Interviewer: The site on FadR, a GntR-family regulator of fatty acid degradation from Vibrio, is a helical surface where nonpolar side chains lie among acids and amides. How does a nanobody satisfy both kinds of chemistry?

The target is: METSGLHILDTLMTLDADNATSIVEDLLAARTNISPIFMRYAFKANKDNAERTIEGIIESCESLLNAESWDAFIESSPYADKLKAHVKDDGDKDEAARQASLIAQTFNFYDYSLFQRLAFHSGNQIYGLIFNGLKKLYDRVGSYYFSNPEARTLALNFYKELLEVCRTGDRDRLPNAIRQYGMESGQIWNQMKTTLPSNFTEDDS

The starting nanobody is: QVQLVESGGALVQPGGSLRLSCAASGFTGSIIRARWYRQAPGKEREWVAGMLVTFGSISYEDSVKGRFTISRDDARNTVYLQMNSLKPEDTAVYYCNVLSQREYWGQGTQVTVSS

Structure prediction before any mutation:
Amino acid sequence: METSGLHILDTLMTLDADNATSIVEDLLAARTNISPIFMRYAFKANKDNAERTIEGIIESCESLLNAESWDAFIESSPYADKLKAHVKDDGDKDEAARQASLIAQTFNFYDYSLFQRLAFHSGNQIYGLIFNGLKKLYDRVGSYYFSNPEARTLALNFYKELLEVCRTGDRDRLPNAIRQYGMESGQIWNQMKTTLPSNFTEDDS
Amino acid sequence: QVQLVESGGALVQPGGSLRLSCAASGFTGSIIRARWYRQAPGKEREWVAGMLVTFGSISYEDSVKGRFTISRDDARNTVYLQMNSLKPEDTAVYYCNVLSQREYWGQGTQVTVSS
């Protein structure tokens, strides 16, 4: 274990539900602990790119959530093919469940993209590579977590706070904002982890 | 129209207690989060306490933990902040903040702790 890298997390996720929930909690804690560091650097050293990234993510999330359905959203998206490559469209689900699943997966893609791009905007490649190494785990967690509409509302409000901090330069707000979001998202996860879907620990390709 | 109306702010002696209320009305969607903030003269607004309404999950800023209690009356759609063992440094305007589809703020209520 102690000589293994991030790659082992995918294997541990497939062992059983207790390992999976423990790994998710470690992911959420790690993200909460490192994000104030790389976002401070991103907002200082790469402000224009960080601002455009956050703005674009907010706009995409709002367009997704305001659409009548995921199908309607994707029909109007200039990036439809890219988005379709990042989601699993399970035709065996009933239509309401299919739409809800695709919305959750697409929101997670935007959430992952926000953190991953801001990590690279920090100028320290290691933060970005950490998120690259965590992508499969992040997608498994987020595909379930963001099925909760309150989780999506909390995240979108957090992105708007990040944008305000970036625009105003008030970076001293970052540790508190991120800690508060980490507490709230963790509270939602603590409730949702009691009803994990049967496929949560399945090995996907 | 969405309305948040705070009440209960007063002048109180150190060691005293106050209960703040935030009555919420006019919402078309569910309230998912409630928070209290405060702002002392010449300082930035700071977070004090928060609650995720659906799950009842509660959190506090360290300096008020054990002294302040956030709660909710579901029937009245009202959020409370019970403030005990008040100190002069608790003197501030206290603001209610609610998240539903978007974030809303109350106008604030003044709390003054002075001997």
């Amino acid at each position: 274990m102690e000589t293994s890298g991030l790659h082992i997390l995918d294997t541990l996720m497939t062992l059983d539900a207790d390992n999976a929930t423990s790994i998710v909690e470690d992911l959420l804690a790690a993200r909460t602990n490192i994000s104030p560091i790389f976002m401070r650097y991103a907002f200082k050293a790469n402000k224009d790119n960080a601002e455009r990234t956050i703005e674009g993510i907010i706009e995409s999330c709002e367009s997704l959530l305001n659409a009548e359905s995921w199908d309607a959203f994707i029909e109007s998206s200039p990036y439809a093919d890219k988005l379709k490559a990042h989601v699993k469209d399970d035709g065996d689900k009933d239509e309401a469940a299919r739409q809800a699943s695709l919305i959750a997966q697409t929101f997670n893609f935007y959430d992952y993209s926000l953190f991953q791009r801001l990590a690279f905007h920090s100028g320290n490649q290691i933060y970005g590579l950490i998120f690259n190494g965590l992508k499969k785990l992040y997608d498994r967690v987020g595909s379930y977590y963001f099925s909760n509409p309150e989780a999506r509302t909390l995240a979108l409000n957090f992105y708007k706070e990040l944008l305000e901090v970036c625009r105003t330069g008030d970076r001293d707000r970052l540790p508190n904002a991120i800690r508060q979001y980490g507490m709230e998202s963790g509270q939602i996860w603590n409730q949702m982890k009691t009803t994990l879907p049967s496929n949560f620990t399945e090995d996907d390709s | 129209q969405v309305q948040l109306v705070e009440s209960g702010g007063a002048l109180v002696q150190p060691g005293g207690s106050l209960r703040l209320s935030c009555a919420a009305s006019g919402f078309t969607g569910s309230i998912i989060r409630a928070r209290w903030y405060r702002q002392a003269p010449g300082k930035e607004r700071e977070w004090v306490a928060g609650m995720l309404v659906t799950f009842g999950s509660i959190s506090y800023e360290d300096s008020v933990k054990g002294r302040f209690t956030i709660s909710r009356d579901d029937a009245r759609n009202t959020v409370y902040l019970q403030m005990n063992s008040l100190k002069p440094e608790d003197t501030a305007v206290y603001y209610c903040n609610v998240l539903s589809q978007r974030e809303y703020w109350g106008q604030g209520t003044q709390v003054t702790v002075s001997s």

Designer: Numbering is sequential along each chain. The binder's I32, L52 and L99 surround target L154, its F55 lies against target I188, and its R33 and R35 form salt bridges with target E184. All structures and binding effects here are model predictions, and experiments might disagree.

Interviewer: With that design as the reference, what does I32->L/R33->L/F55->W do?

Designer: Predicted affinity decreases sharply. No reliable pose emerges, so blame can't be divided among reshaping the binder's 32, removing its charge at 33 and enlarging its ring at 55.

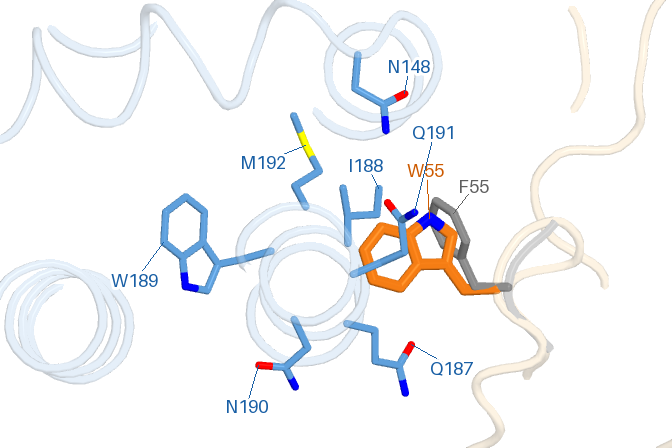
F55->W on the earlier pose near target I188 and Q191, with the old side chain gray, the new orange and target residues blue. In every panel, a dashed line is a polar contact in that particular model; the text follows the consensus of the predictions, so the two can differ.

Interviewer: And F55->I alone, in CDR2?

Designer: The modelled interaction gets stronger. Isoleucine keeps the ring's contacts with target I188 and Q191 and adds Q187, suggesting that a branched aliphatic group fits better. This becomes the reference.

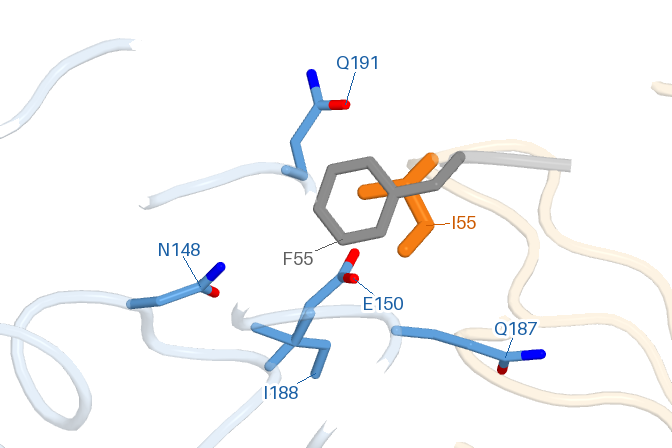
F55->I beside target Q187, I188 and Q191.

Interviewer: What about I55->T?

Designer: It scores below the reference. Threonine is also branched, but smaller and polar, and it loses target Q187. Binder R33 gains a hydrogen bond to target N157, apparently too little to replace the nonpolar contact.

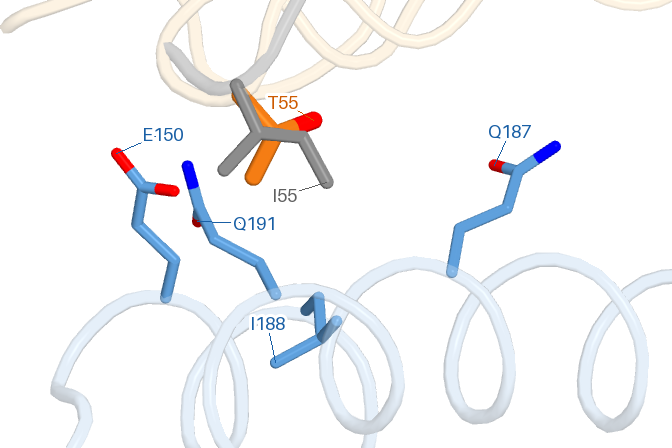
I55->T near target Q187, I188 and Q191.

Interviewer: How does S100->V fare in CDR3?

Designer: Predicted affinity is essentially unchanged. Either side chain only grazes target T153, so the extra carbon probably has little to bury. Serine stays.

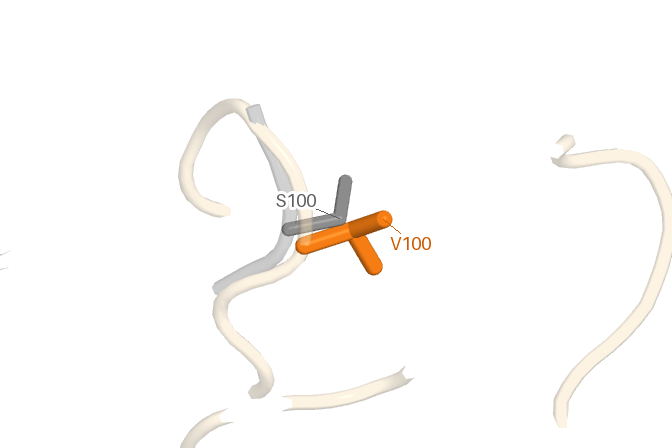
S100->V, with no target residue close enough to draw.

Interviewer: And S59->R/S100->R?

Designer: That scores far below the reference. R59 keeps serine's contact with target M183, adds hydrogen bonds to Q180 and Q187, and forms a salt bridge with E184, while R100 remains peripheral. Binder W47 loses target M183, but the contacts don't account for so large a drop.

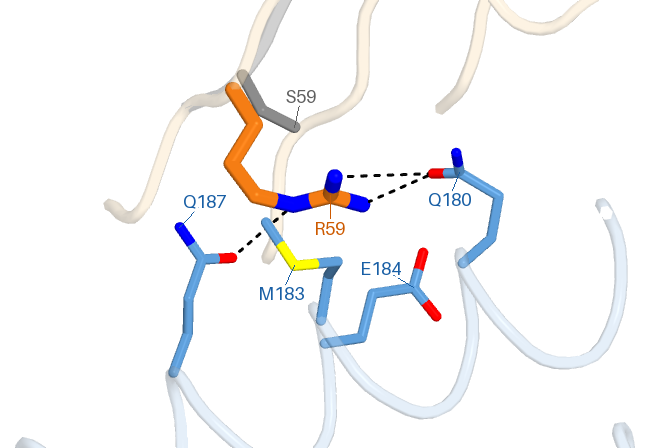
S59->R among target Q180, M183, E184 and Q187.

Interviewer: What happens with R35->P in CDR1?

Designer: The predicted effect is strongly negative. Arginine's salt bridge to target E184 and hydrogen bond to Q180 vanish, although binder Y37 picks up Q180. Proline may also distort the backbone.

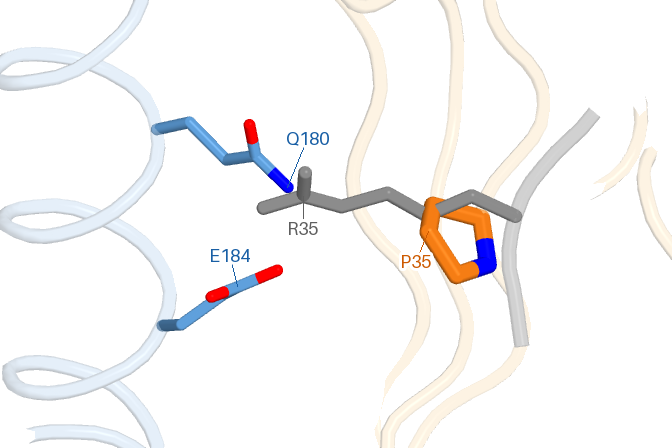
R35->P near target Q180 and E184.

Interviewer: How about S57->L?

Designer: The modelled interaction gets much weaker. Leucine touches target Q187 as serine does, but binder L52 trades Q187 for I188. Crowding is plausible, though the contacts alone don't establish it.

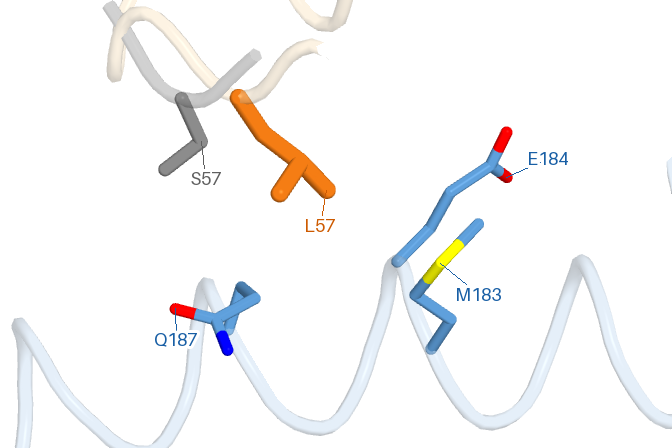
S57->L near target M183, E184 and Q187.

Interviewer: What does L99->A do in CDR3?

Designer: The variant is predicted to bind far more weakly and has no dependable pose. Leucine covers target T153, L154 and N157, and a methyl group presumably leaves that patch exposed.

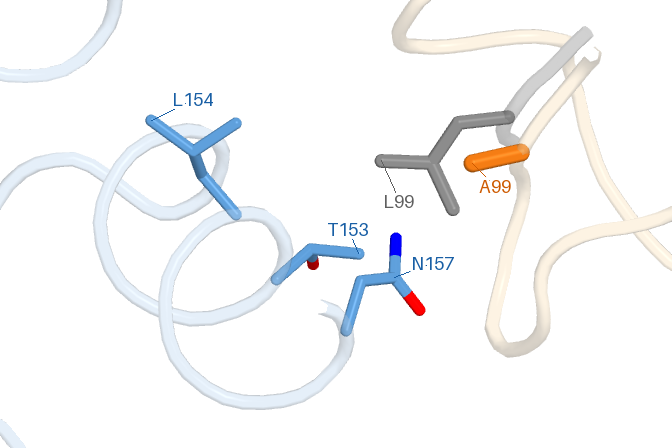
L99->A facing target T153, L154 and N157.

Interviewer: And the round with L99->F/E103->Q?

Designer: Predicted affinity decreases greatly, and the placement is uncertain. Binder E103 only brushes target N157 in the reference, so I suspect the bulky ring at 99, but the changes aren't separated.

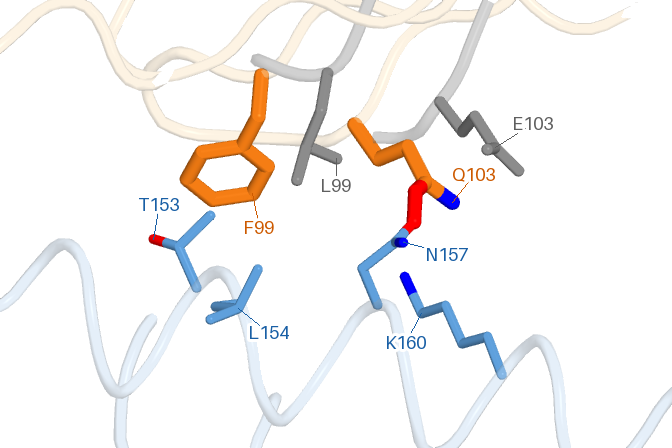
L99->F/E103->Q near target T153, L154, N157 and K160.

Interviewer: Back in CDR2, what about T54->K/S57->A?

Designer: The predicted effect is positive, and both carry forward. Lysine gives up threonine's hydrogen bond to target E150 but still lies against it, while alanine retains Q187. Binder L52 adds target I188, and R33 bonds to target N157. A positive charge near an acid could help, as could a small nonpolar group at 57; neither is isolated.

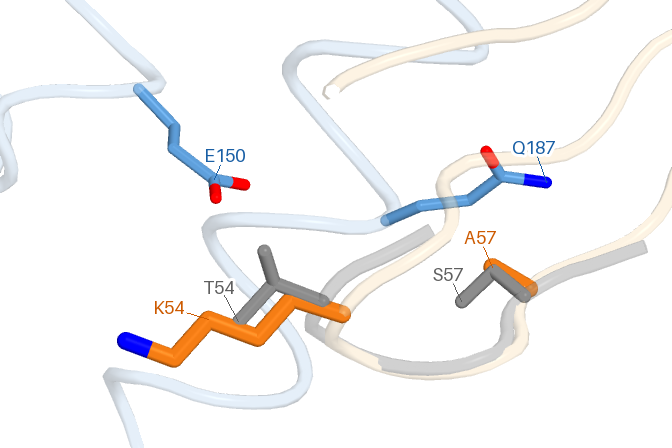
T54->K/S57->A beside target E150 and Q187.

Interviewer: What comes of I32->P in CDR1?

Designer: It scores far below the new reference, with no convincing pose. Isoleucine rests on target E150, T153 and L154; proline probably sacrifices that packing and constrains the loop.

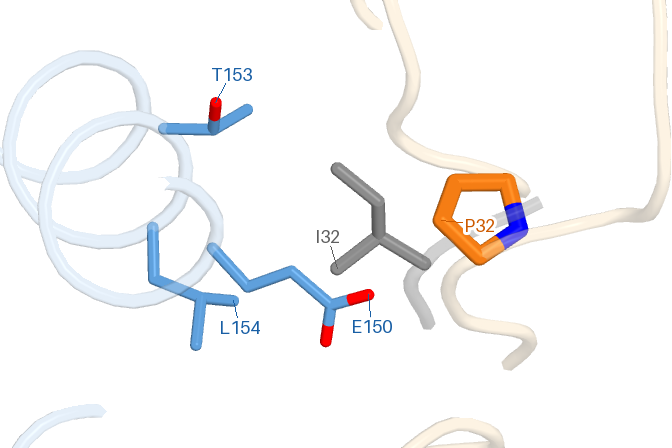
I32->P on the earlier pose, near target E150, T153 and L154.

Interviewer: And L52->I/L99->R?

Designer: The predicted effect is heavily negative, and no trustworthy complex forms. Both leucines touch target L154 in the reference. A charge beside that nonpolar residue may be costly, and altered branching at 52 may contribute.

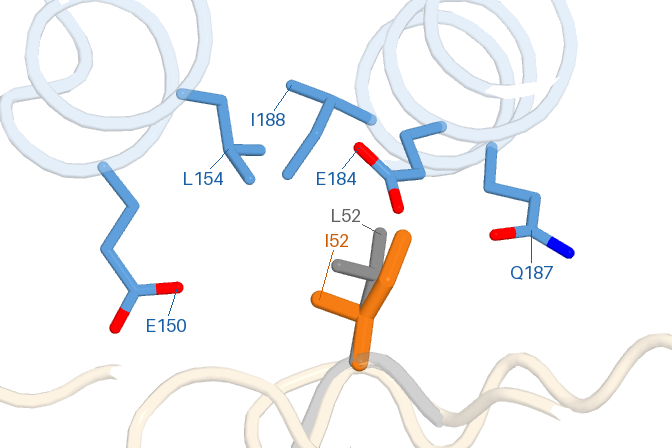
L52->I on the earlier pose, near target L154, E184, Q187 and I188.

Interviewer: How does R35->K/L52->N/E103->K compare?

Designer: This design is predicted to bind much more weakly, without a settled pose. Lysine at 35 keeps the charge but lacks arginine's hydrogen-bonding geometry, asparagine is polar where leucine meets target L154 and I188, and 103 reverses charge. Any could matter.

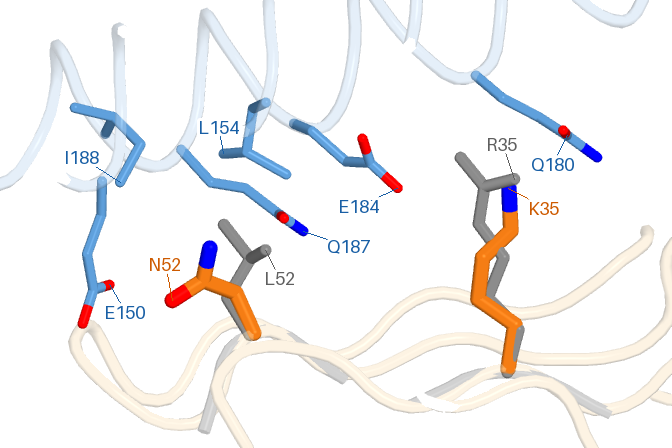
R35->K/L52->N on the earlier pose, near target L154, Q180, E184 and I188.

Interviewer: What about I58->T in CDR2?

Designer: It scores level with the reference. Slight contact with target Q187 becomes a backbone hydrogen bond, with no evident benefit, so isoleucine stays for now.

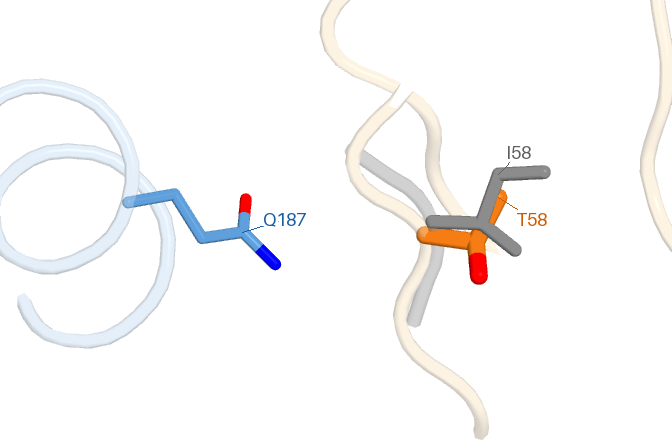
I58->T beside target Q187.

Interviewer: And R35->D?

Designer: Predicted affinity decreases steeply, leaving no credible pose. A short acid replaces the arginine that reaches target Q180 and E184, and probably repels the latter. Together with the proline result, this points to a need for a long, positive side chain.

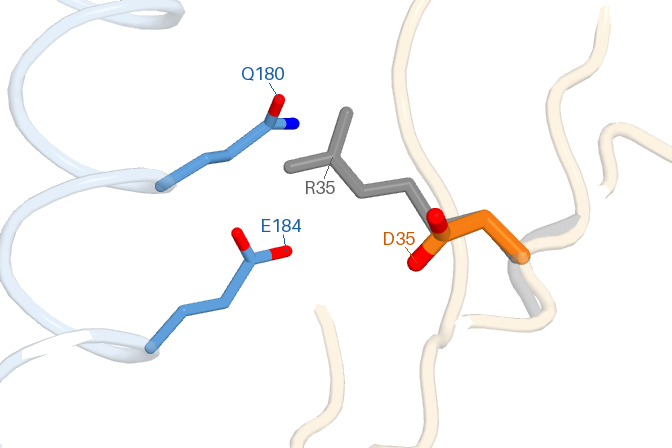
R35->D on the earlier pose, near target Q180 and E184.

Interviewer: What does the round with R33->S/I58->T/S100->A give?

Designer: It is predicted to bind more tightly and becomes the reference. S33 hydrogen-bonds to target E184, replacing arginine's salt bridge and its contacts with L154 and N157. Binder R35 switches its hydrogen bond from target Q180 to N157, and binder Y37 takes over Q180. T58 makes its backbone bond to target Q187, and A100 stays marginal. Since I58->T alone is neutral, a smaller 33 may be letting its neighbours rearrange, but that change isn't tested alone.

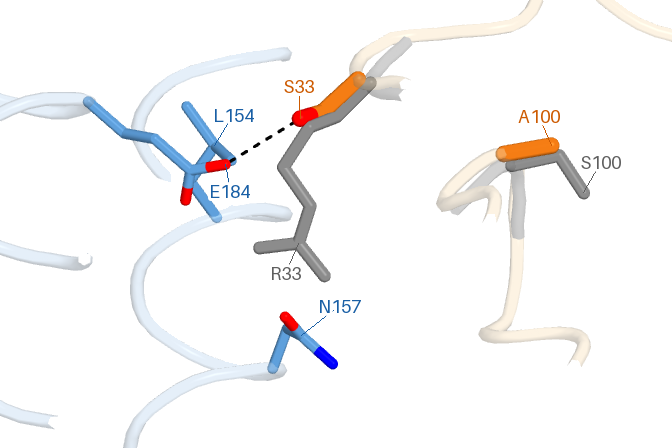
R33->S/S100->A with target L154, N157 and E184.

Interviewer: How about L52->D/T58->Q?

Designer: The modelled interaction gets far weaker, and the pose is unreliable. Aspartate would face target L154, I188 and the like-charged E184, a likelier cause than 58, whose bond uses the backbone. That remains an inference.

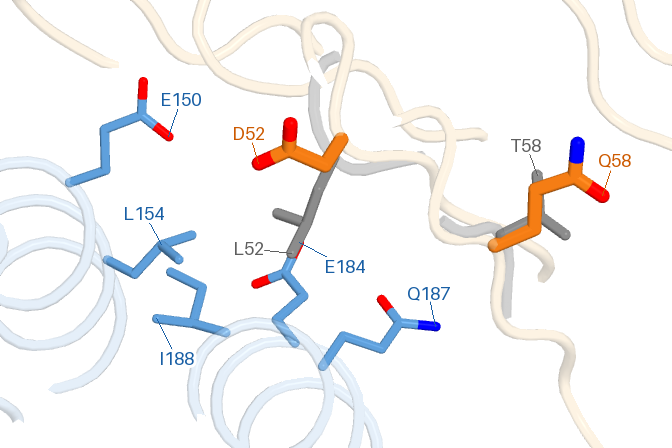
L52->D/T58->Q on the earlier pose, near target L154, E184, Q187 and I188.

Interviewer: And I32->V/K54->R?

Designer: The predicted effect is neutral, so neither is kept. Valine preserves the contacts with target E150, T153 and L154. Where lysine now hardly reaches E150, arginine forms a salt bridge and also bonds to target Q191. Binder E44 loses a hydrogen bond to target R173's backbone, so gains and losses may cancel.

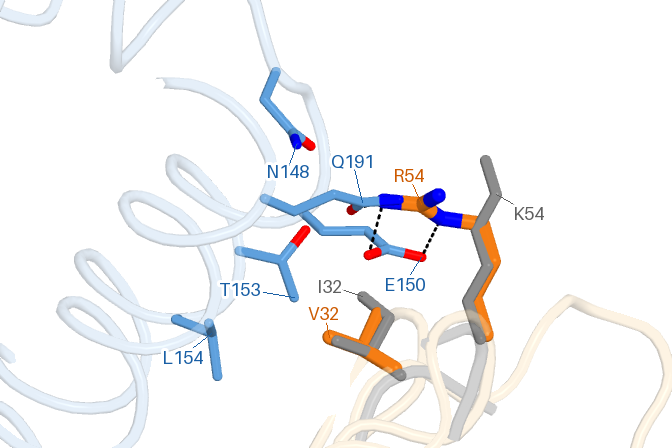
I32->V/K54->R near target E150, T153, L154 and Q191.

Interviewer: Which design is best overall?

Designer: The one carrying R33->S/T54->K/F55->I/S57->A/I58->T/S100->A. It scores far above the start and has a confidently predicted interface.

Its sequence is: QVQLVESGGALVQPGGSLRLSCAASGFTGSIISARWYRQAPGKEREWVAGMLVKIGATSYEDSVKGRFTISRDDARNTVYLQMNSLKPEDTAVYYCNVLAQREYWGQGTQVTVSS

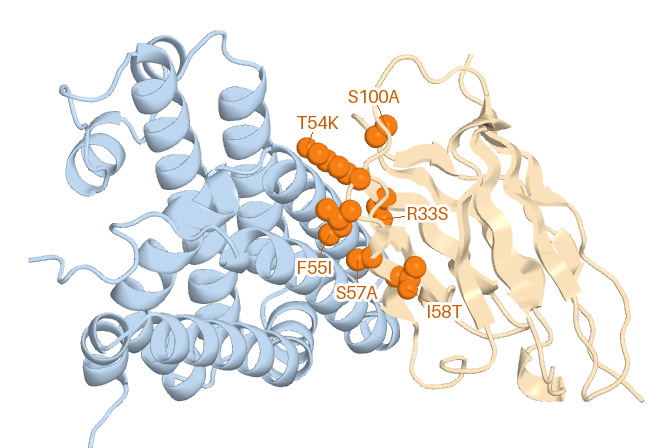
The final complex, with the target pale blue, the binder pale orange and side chains that differ from the start as orange spheres.

Interviewer: So what does this target want from a binder?

Designer: The predictions favor aliphatic side chains around target L154: isoleucine or perhaps valine at binder 32, and leucine at 52 and 99, though 52 is never varied alone. They also favor arginine at binder 35 facing target E184, isoleucine at 55 near target Q191, and a small residue at 57 against target Q187. Serine at 33 and lysine at 54 belong to favorable combinations, while 58 and 100 tolerate modest changes. The binder's framework adds unvaried support, with Y37 at target Q180, W47 on M183 and D62 paired with R179.

The predictions argue against proline at binder 32 or 35, an acid at 35, bulk at 57 and a shortened 99. Combinations that put charge or polarity at 52 or 99 also fare badly, and extra salt bridges or hydrogen bonds don't guarantee tighter predicted binding.